Biochemist: What surface does this 94-residue minibinder cover on its target, the archaeal GimC subunit beta?

The target sequence is: MDQKNNNSMMETQMLQQQMQNLMMQKENTRLQLLDLENAIKEVKDAKGEVYKTSGIVFIKSDKDKILKDLEEKKNDLDIRMKSLDKREETFKNQIMDTQQKE

The starting binder is: SDDDDEQDLLIIIDASDAPPARARRMARRLRRLTSVTFEDADGDEVTYTLKVRSVLEALGYYIFMIRATRDDGGENDPDTVRAFLAALHAALDN

Modelled complex:
């Protein structure tokens, strides 16, 4: 009885901690997407000179190449957000199942 | 000013190939860095204000985007820009 109750409490606490960690990852990814969208806008709207590093050296750069690279990274983050959404659904179902076990 | 961002420099630092701890340190420094002051070739003090400071990190990459304006309204001549970029790099990576 005590072991069964302790295992159920530990399982629920573990799942809730995992859900909390997931929600932090989703929030970080959301913030990264917002920052990336702002960066894309800054590059599109830039009127002055654009410089990019190639390590130590800064090189005057082509806006179109920078935009293409940033758009690819945005797509990668969109895919990650979709993956995190699926993981969230999985954890929600597991927490629901644990609570229904009584 | 509002109308005169035509002279602003846009600077992109791709630190994705750097060790993660170094890239994270650079990101922390950038978030706190509001201006860069240095001596030009003539010994005069020049300051750039960092109007935009974005850190783009995810999925194994680190990209910093900075929009900077020269405070005295002077030209962004190549020698001054080179000195600014060297000072900016030193502030982030030293």

Structural biologist: It covers a pair of target strands and the neighboring helices. The binder's first strand pairs with the backbone of target Glu49, Tyr51 and Thr53, its third and fourth strands face the helices, and its second helix lies over target Tyr51 and Phe58. All structures and binding changes here are computed, not measured, with each outcome reflecting how a prediction model rates the interface.

Biochemist: With that as our working design, what comes of Leu56 to Ile plus Tyr61 to Leu?

Structural biologist: Leu56, in the binder's third strand, rests against target Asp35, Leu36 and Ala39, and Tyr61, in the fourth, against target Lys73. Computed binding goes down sharply. The binder can no longer be placed reliably, so there are no contacts to show which mutation is responsible.

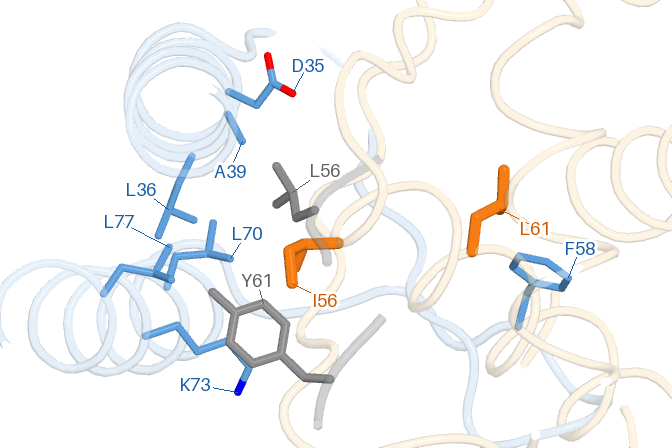
Leu56 to Ile and Tyr61 to Leu overlaid on the working design's pose, with old side chains gray, new ones orange and target residues, including Leu36 and Lys73, blue. Each close-up shows one of several predicted models, with close polar atoms joined by dashes; the text goes by what most predictions agree on, which may be fewer bonds.

Biochemist: What about Val52 to Ile with Tyr61 to Phe?

Structural biologist: Val52, in the third strand, grazes target Glu42, and Tyr61 meets target Lys73. Predicted affinity falls steeply, and no dependable binding arrangement emerges. The tyrosine hydroxyl may matter, but so may the added bulk at binder position 52.

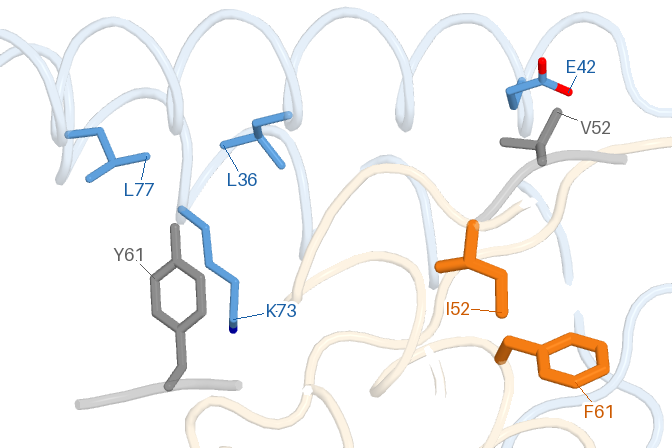
Val52 to Ile and Tyr61 to Phe overlaid on the working design's pose, near target Glu42 and Lys73.

Biochemist: And Ile12 to Ser with Leu85 to Asn?

Structural biologist: Ile12, in the first strand, makes backbone hydrogen bonds with target Tyr51 and Thr53 and nestles against Lys52 and Ile66. Leu85, in the binder's second helix, covers target Tyr51 and Phe58. This variant is far inferior by the score, and its placement is uncertain. Small polar side chains probably make poor substitutes on these hydrophobic surfaces.

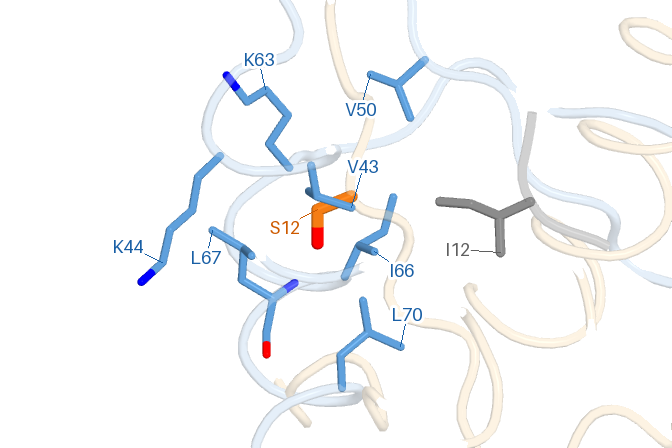
Ile12 to Ser overlaid on the working design's pose, near target Val50, Ile66 and Leu70.

Biochemist: How does Tyr61 to Phe fare alongside Arg67 to Leu?

Structural biologist: Both are on the binder's fourth strand, where Tyr61 contacts target Lys73 and Arg67 forms a salt bridge with target Glu42. The modelled interface deteriorates badly, leaving no trustworthy pose. Both variants with Phe61 fare poorly, which casts suspicion on removing the hydroxyl, although neither isolates that change.

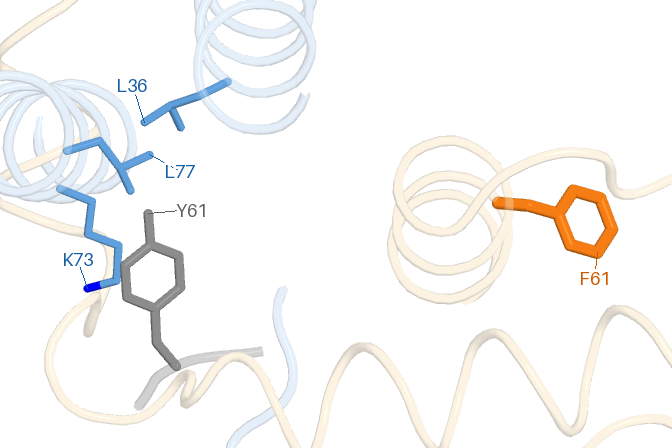
Tyr61 to Phe overlaid on the working design's pose, near target Leu36, Lys73 and Leu77.

Biochemist: What happens with Ile12 to Leu and Leu56 to Ala?

Structural biologist: The Ile12 side chain lies against target Lys52 and Ile66, and Leu56 against target Asp35, Leu36 and Ala39. Computed binding is essentially unchanged, so the working design stays. Leu12 keeps the strand pairing but loses target Ile66, while Ala56 only brushes target Gln32. Binder Arg53 gains a salt bridge to target Glu42, and binder Val55 reaches target Leu36, perhaps offsetting the losses.

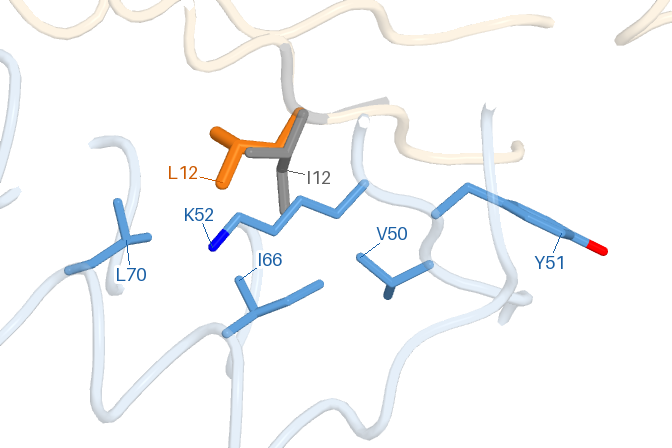
Ile12 to Leu beside target Val50, Lys52 and Ile66.

Biochemist: And Ile12 to Arg with Leu85 to Val?

Structural biologist: These replace the side chains facing target Lys52 and Ile66 at one site, and Tyr51 and Phe58 at the other. The pair is expected to reduce affinity greatly. The pose is unresolved, but arginine could put a positive charge near target Lys52, and valine may be too short to cover both rings.

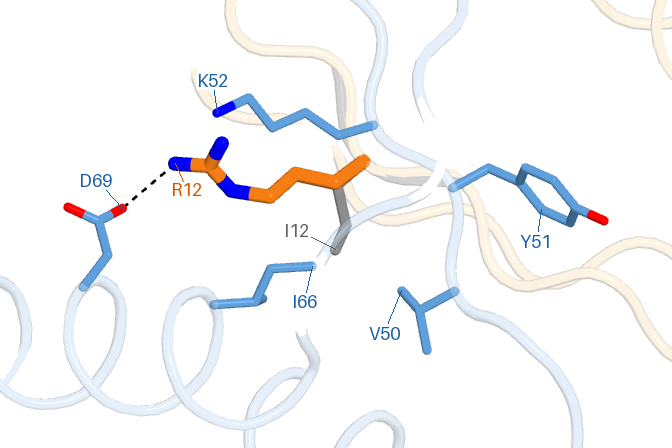
Ile12 to Arg beside target Lys52, Ile66 and Asp69.

Biochemist: What do Leu56 to Arg and Ala58 to Gln do?

Structural biologist: Both sit on the binder's third strand, Leu56 against target Asp35, Leu36 and Ala39, and Ala58 against target Gln32 and Leu77. Predicted affinity falls. The new side chains merely skim target Asn28 and Gln32, and binder Met65 loses target Val43. Long polar groups seem poorly suited to this partly hydrophobic stretch.

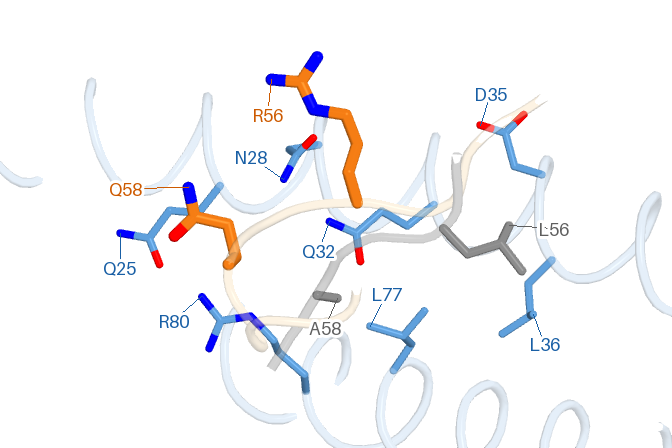
Leu56 to Arg and Ala58 to Gln near target Asn28, Gln32 and Leu36.

Biochemist: What about Ile11 to Leu with Met65 to Phe?

Structural biologist: Ile11, in the first strand, touches target Phe58. Met65, in the fourth, lies across target Ala39, Glu42 and Val43. The modelled interface improves, and this becomes the working design. Phe65 keeps target Ala39 and Val43 and reaches Leu70, while Leu11 only grazes target Tyr51 and Phe58. The salt bridge to target Glu42 passes from binder Arg67 to Arg53. The ring plausibly fills space between the target helices, though neither mutation appears alone.

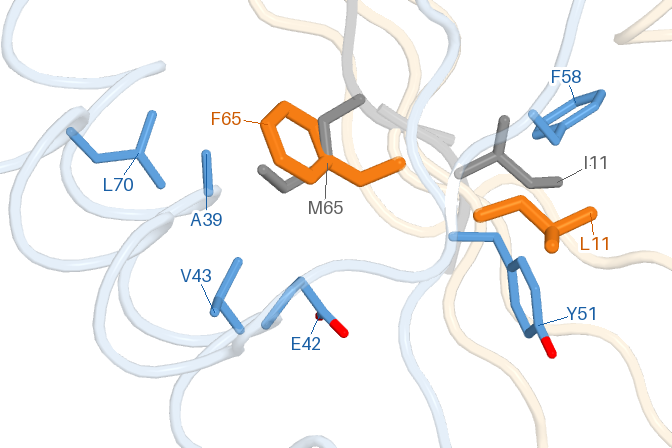
Met65 to Phe and Ile11 to Leu with target Ala39, Val43, Phe58 and Leu70.

Biochemist: From there, what follows Asn76 to Glu and Leu85 to Ile?

Structural biologist: Asn76, in a binder loop, lightly touches target Glu49, and Leu85 covers target Tyr51 and Phe58. Computed binding goes down a long way. Glu76 finds no steady partner, and Ile85 keeps only target Phe58. Lost cover over the tyrosine could contribute, as could repulsion between the glutamates.

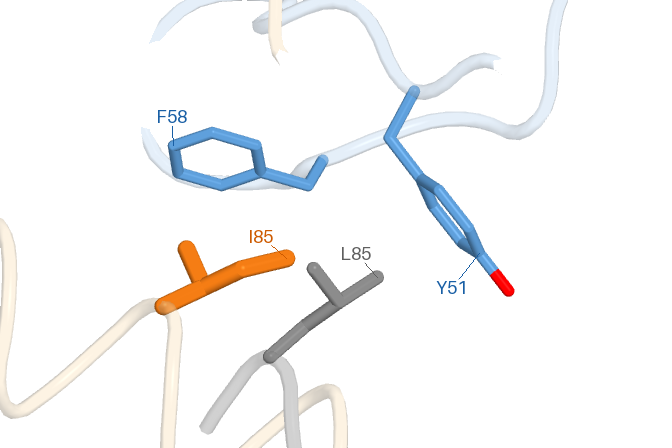
Leu85 to Ile beside target Tyr51 and Phe58.

Biochemist: And Leu10 to Phe with Glu57 to Pro?

Structural biologist: Leu10, in the first strand, pairs with the backbone of target Glu49 and Tyr51 and contacts Val43, Ala46 and Val50. Glu57, in the binder's third strand, brushes target Asp35. By the score, the variant is markedly inferior. Phe10 keeps the pairing but trades target Val43 for Glu42, and Pro57 grazes target Gln32. Binder Ile12 loses target Val50, and binder Asp14 loses its hydrogen bond to target Thr53. The ring may unsettle the first strand, or proline may distort the third.

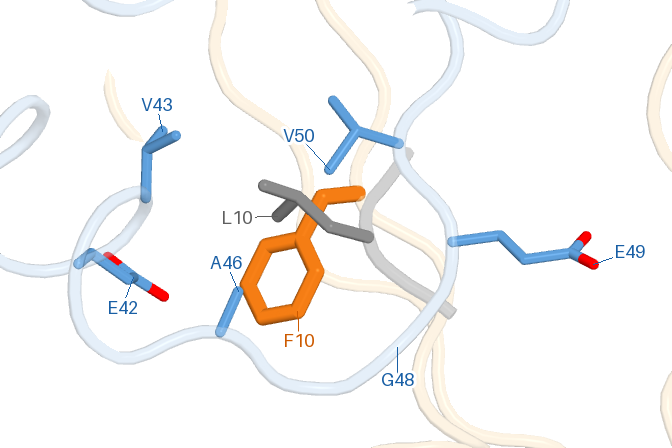
Leu10 to Phe among target Glu42, Val43, Ala46 and Val50.

Biochemist: How do Asp8 to Ala, Leu11 to Gly and Arg53 to Lys fare together?

Structural biologist: On the first strand, Asp8 skims target Gly48 and Glu49, and Leu11 skims target Tyr51 and Phe58. Arg53, on the third, holds the salt bridge to target Glu42. Predicted affinity drops heavily, with no reliable placement. Glycine might make the pairing strand too flexible, but the three effects cannot be separated.

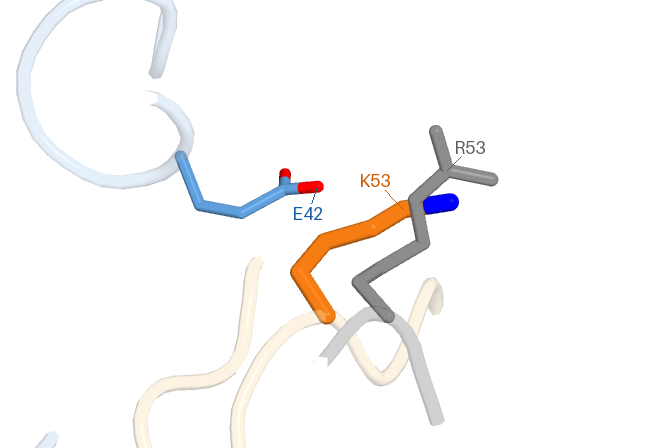
Arg53 to Lys beside target Glu42.

Biochemist: What if Arg53 to Lys comes with Leu59 to Ile?

Structural biologist: Arg53 pairs with target Glu42, while Leu59, in a binder loop, just reaches target Gln32 and Arg80. The modelled interface deteriorates severely, and the pose is too uncertain to read. Lysine preserves the charge, so any cost there might involve arginine's reach or hydrogen bonding.

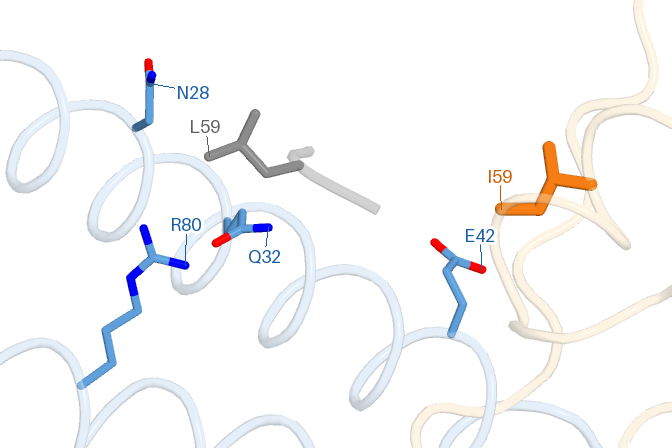
Leu59 to Ile overlaid on the working design's pose, near target Gln32 and Arg80.

Biochemist: And Ile13 to Phe with Arg53 to Met?

Structural biologist: Ile13, in the first strand, sits against target Thr53 and Phe58, and Arg53 against target Glu42. These mutations are expected to reduce affinity substantially, and no convincing complex emerges. Methionine cannot form the salt bridge, and phenylalanine may crowd the paired strands.

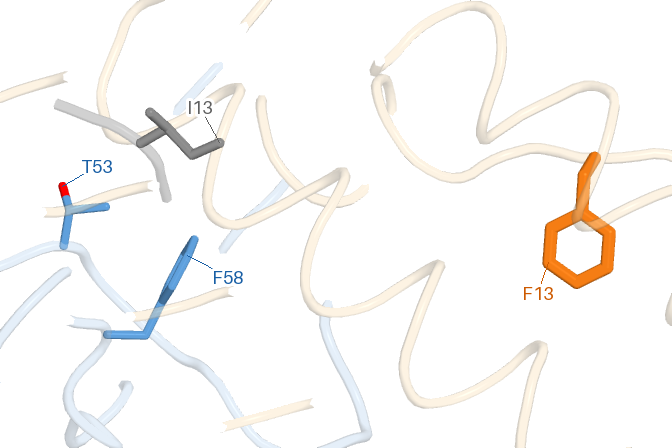
Ile13 to Phe overlaid on the working design's pose, beside target Thr53 and Phe58.

Biochemist: What comes of Ser54 to Lys and Ala58 to Val?

Structural biologist: On the third strand, Ser54 has only glancing contact with target Asp35, Asn38, Ala39 and Glu42, and Ala58 rests on target Gln32. Computed binding goes up, and both mutations join the working design. The binder shifts, with Lys54 taking over from Arg53 in the salt bridge to target Glu42, and Val58 settling on target Leu36. Binder Leu11 also gains packing against target Tyr51. A better placed charge and a new hydrophobic contact could both contribute.

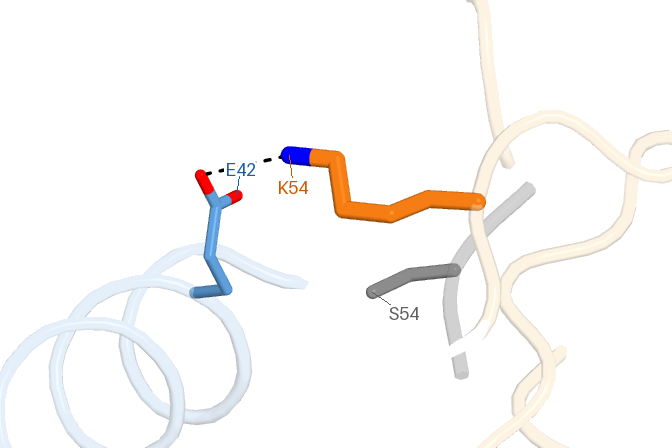
Ser54 to Lys beside target Glu42, with the previous binder overlaid on the new pose.

Biochemist: What about Leu10 to Val, Leu56 to Ile and Leu59 to Pro?

Structural biologist: Leu10 now contacts target Ala46 and Val50, Leu56 meets target Ala39 and Glu42, and Leu59 leans on target Lys73. Predicted affinity rises, so all three are carried forward. Val10 retains the strand pairing and target Val50, while Ile56 adds target Asp35 and Asn38. Pro59 contacts target Leu36, and its backbone hydrogen bonds to target Lys73. Binder Tyr61 and Ile63 gain target Lys52 and Leu70, respectively, suggesting a snugger fit overall. Ile56 also appears in the first variant, whose loss may therefore reflect its partner mutation or the earlier pose.

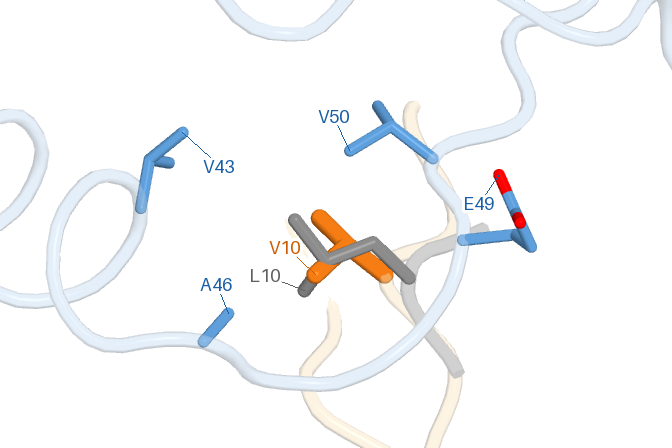
Leu10 to Val among target Val43, Ala46, Glu49 and Val50.

Biochemist: And Asp14 to Glu with Phe65 to Ala?

Structural biologist: Asp14, in the first strand, has a salt bridge with target Lys52 and a backbone hydrogen bond to target Thr53. Phe65 lies on target Glu42 and Val43. The variant is much inferior by the score. In a shifted pose, Glu14 keeps the salt bridge but loses the hydrogen bond and approaches the like charge of target Asp69. Ala65 contacts only target Ala39. Repulsion and lost hydrophobic bulk are both plausible causes.

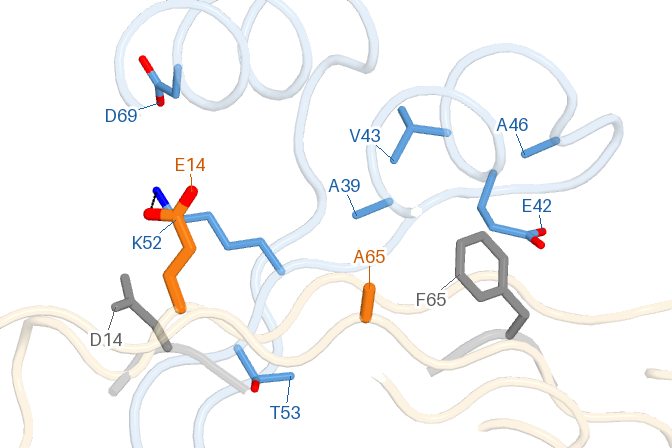
Asp14 to Glu and Phe65 to Ala with target Ala39, Val43, Lys52 and Asp69.

Biochemist: Which design is best overall?

Structural biologist: It is the one combining Leu10 to Val, Ile11 to Leu, Ser54 to Lys, Leu56 to Ile, Ala58 to Val, Leu59 to Pro and Met65 to Phe. Its computed binding is far above the start, and its interface is confidently predicted.

Its sequence is: SDDDDEQDLVLIIDASDAPPARARRMARRLRRLTSVTFEDADGDEVTYTLKVRKVIEVPGYYIFFIRATRDDGGENDPDTVRAFLAALHAALDN

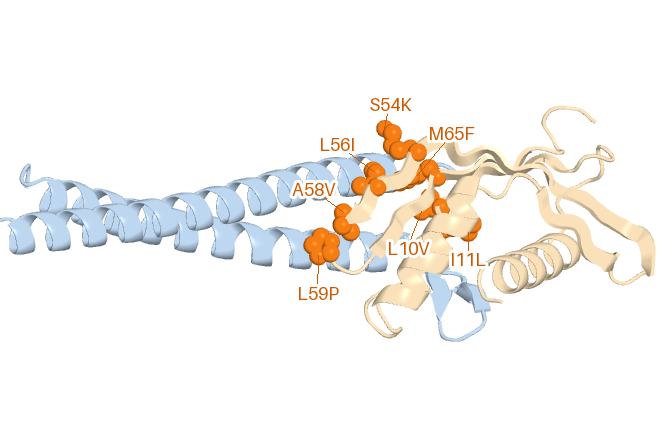
The final complex, with the target pale blue, the binder pale orange and side chains that differ from the start as orange spheres.

Biochemist: So what does this target want from a binder?

Structural biologist: The predictions favor a strand paired with target Glu49, Tyr51 and Thr53, carrying aliphatic side chains at binder positions 10 to 13 and a short acid at 14 facing target Lys52. Binder Leu85, Leu88, His89 and Leu92 cover the patch around target Tyr51 and Phe58.

Against the helices, they favor a positive partner for target Glu42, here Lys54, and compact nonpolar residues at binder positions 56, 58 and 59. Binder Tyr61 lies against target Lys73 and hydrogen bonds to Asp69, while a large hydrophobic residue at binder position 65 covers target Val43.

They disfavor variants with polar residues at binder position 12, long polar ones at 56 and 58, rings at 10 or 13, alanine at 65, or replacements for Tyr61 or Leu85. Every variant combines mutations, so each preference at a single position remains an inference.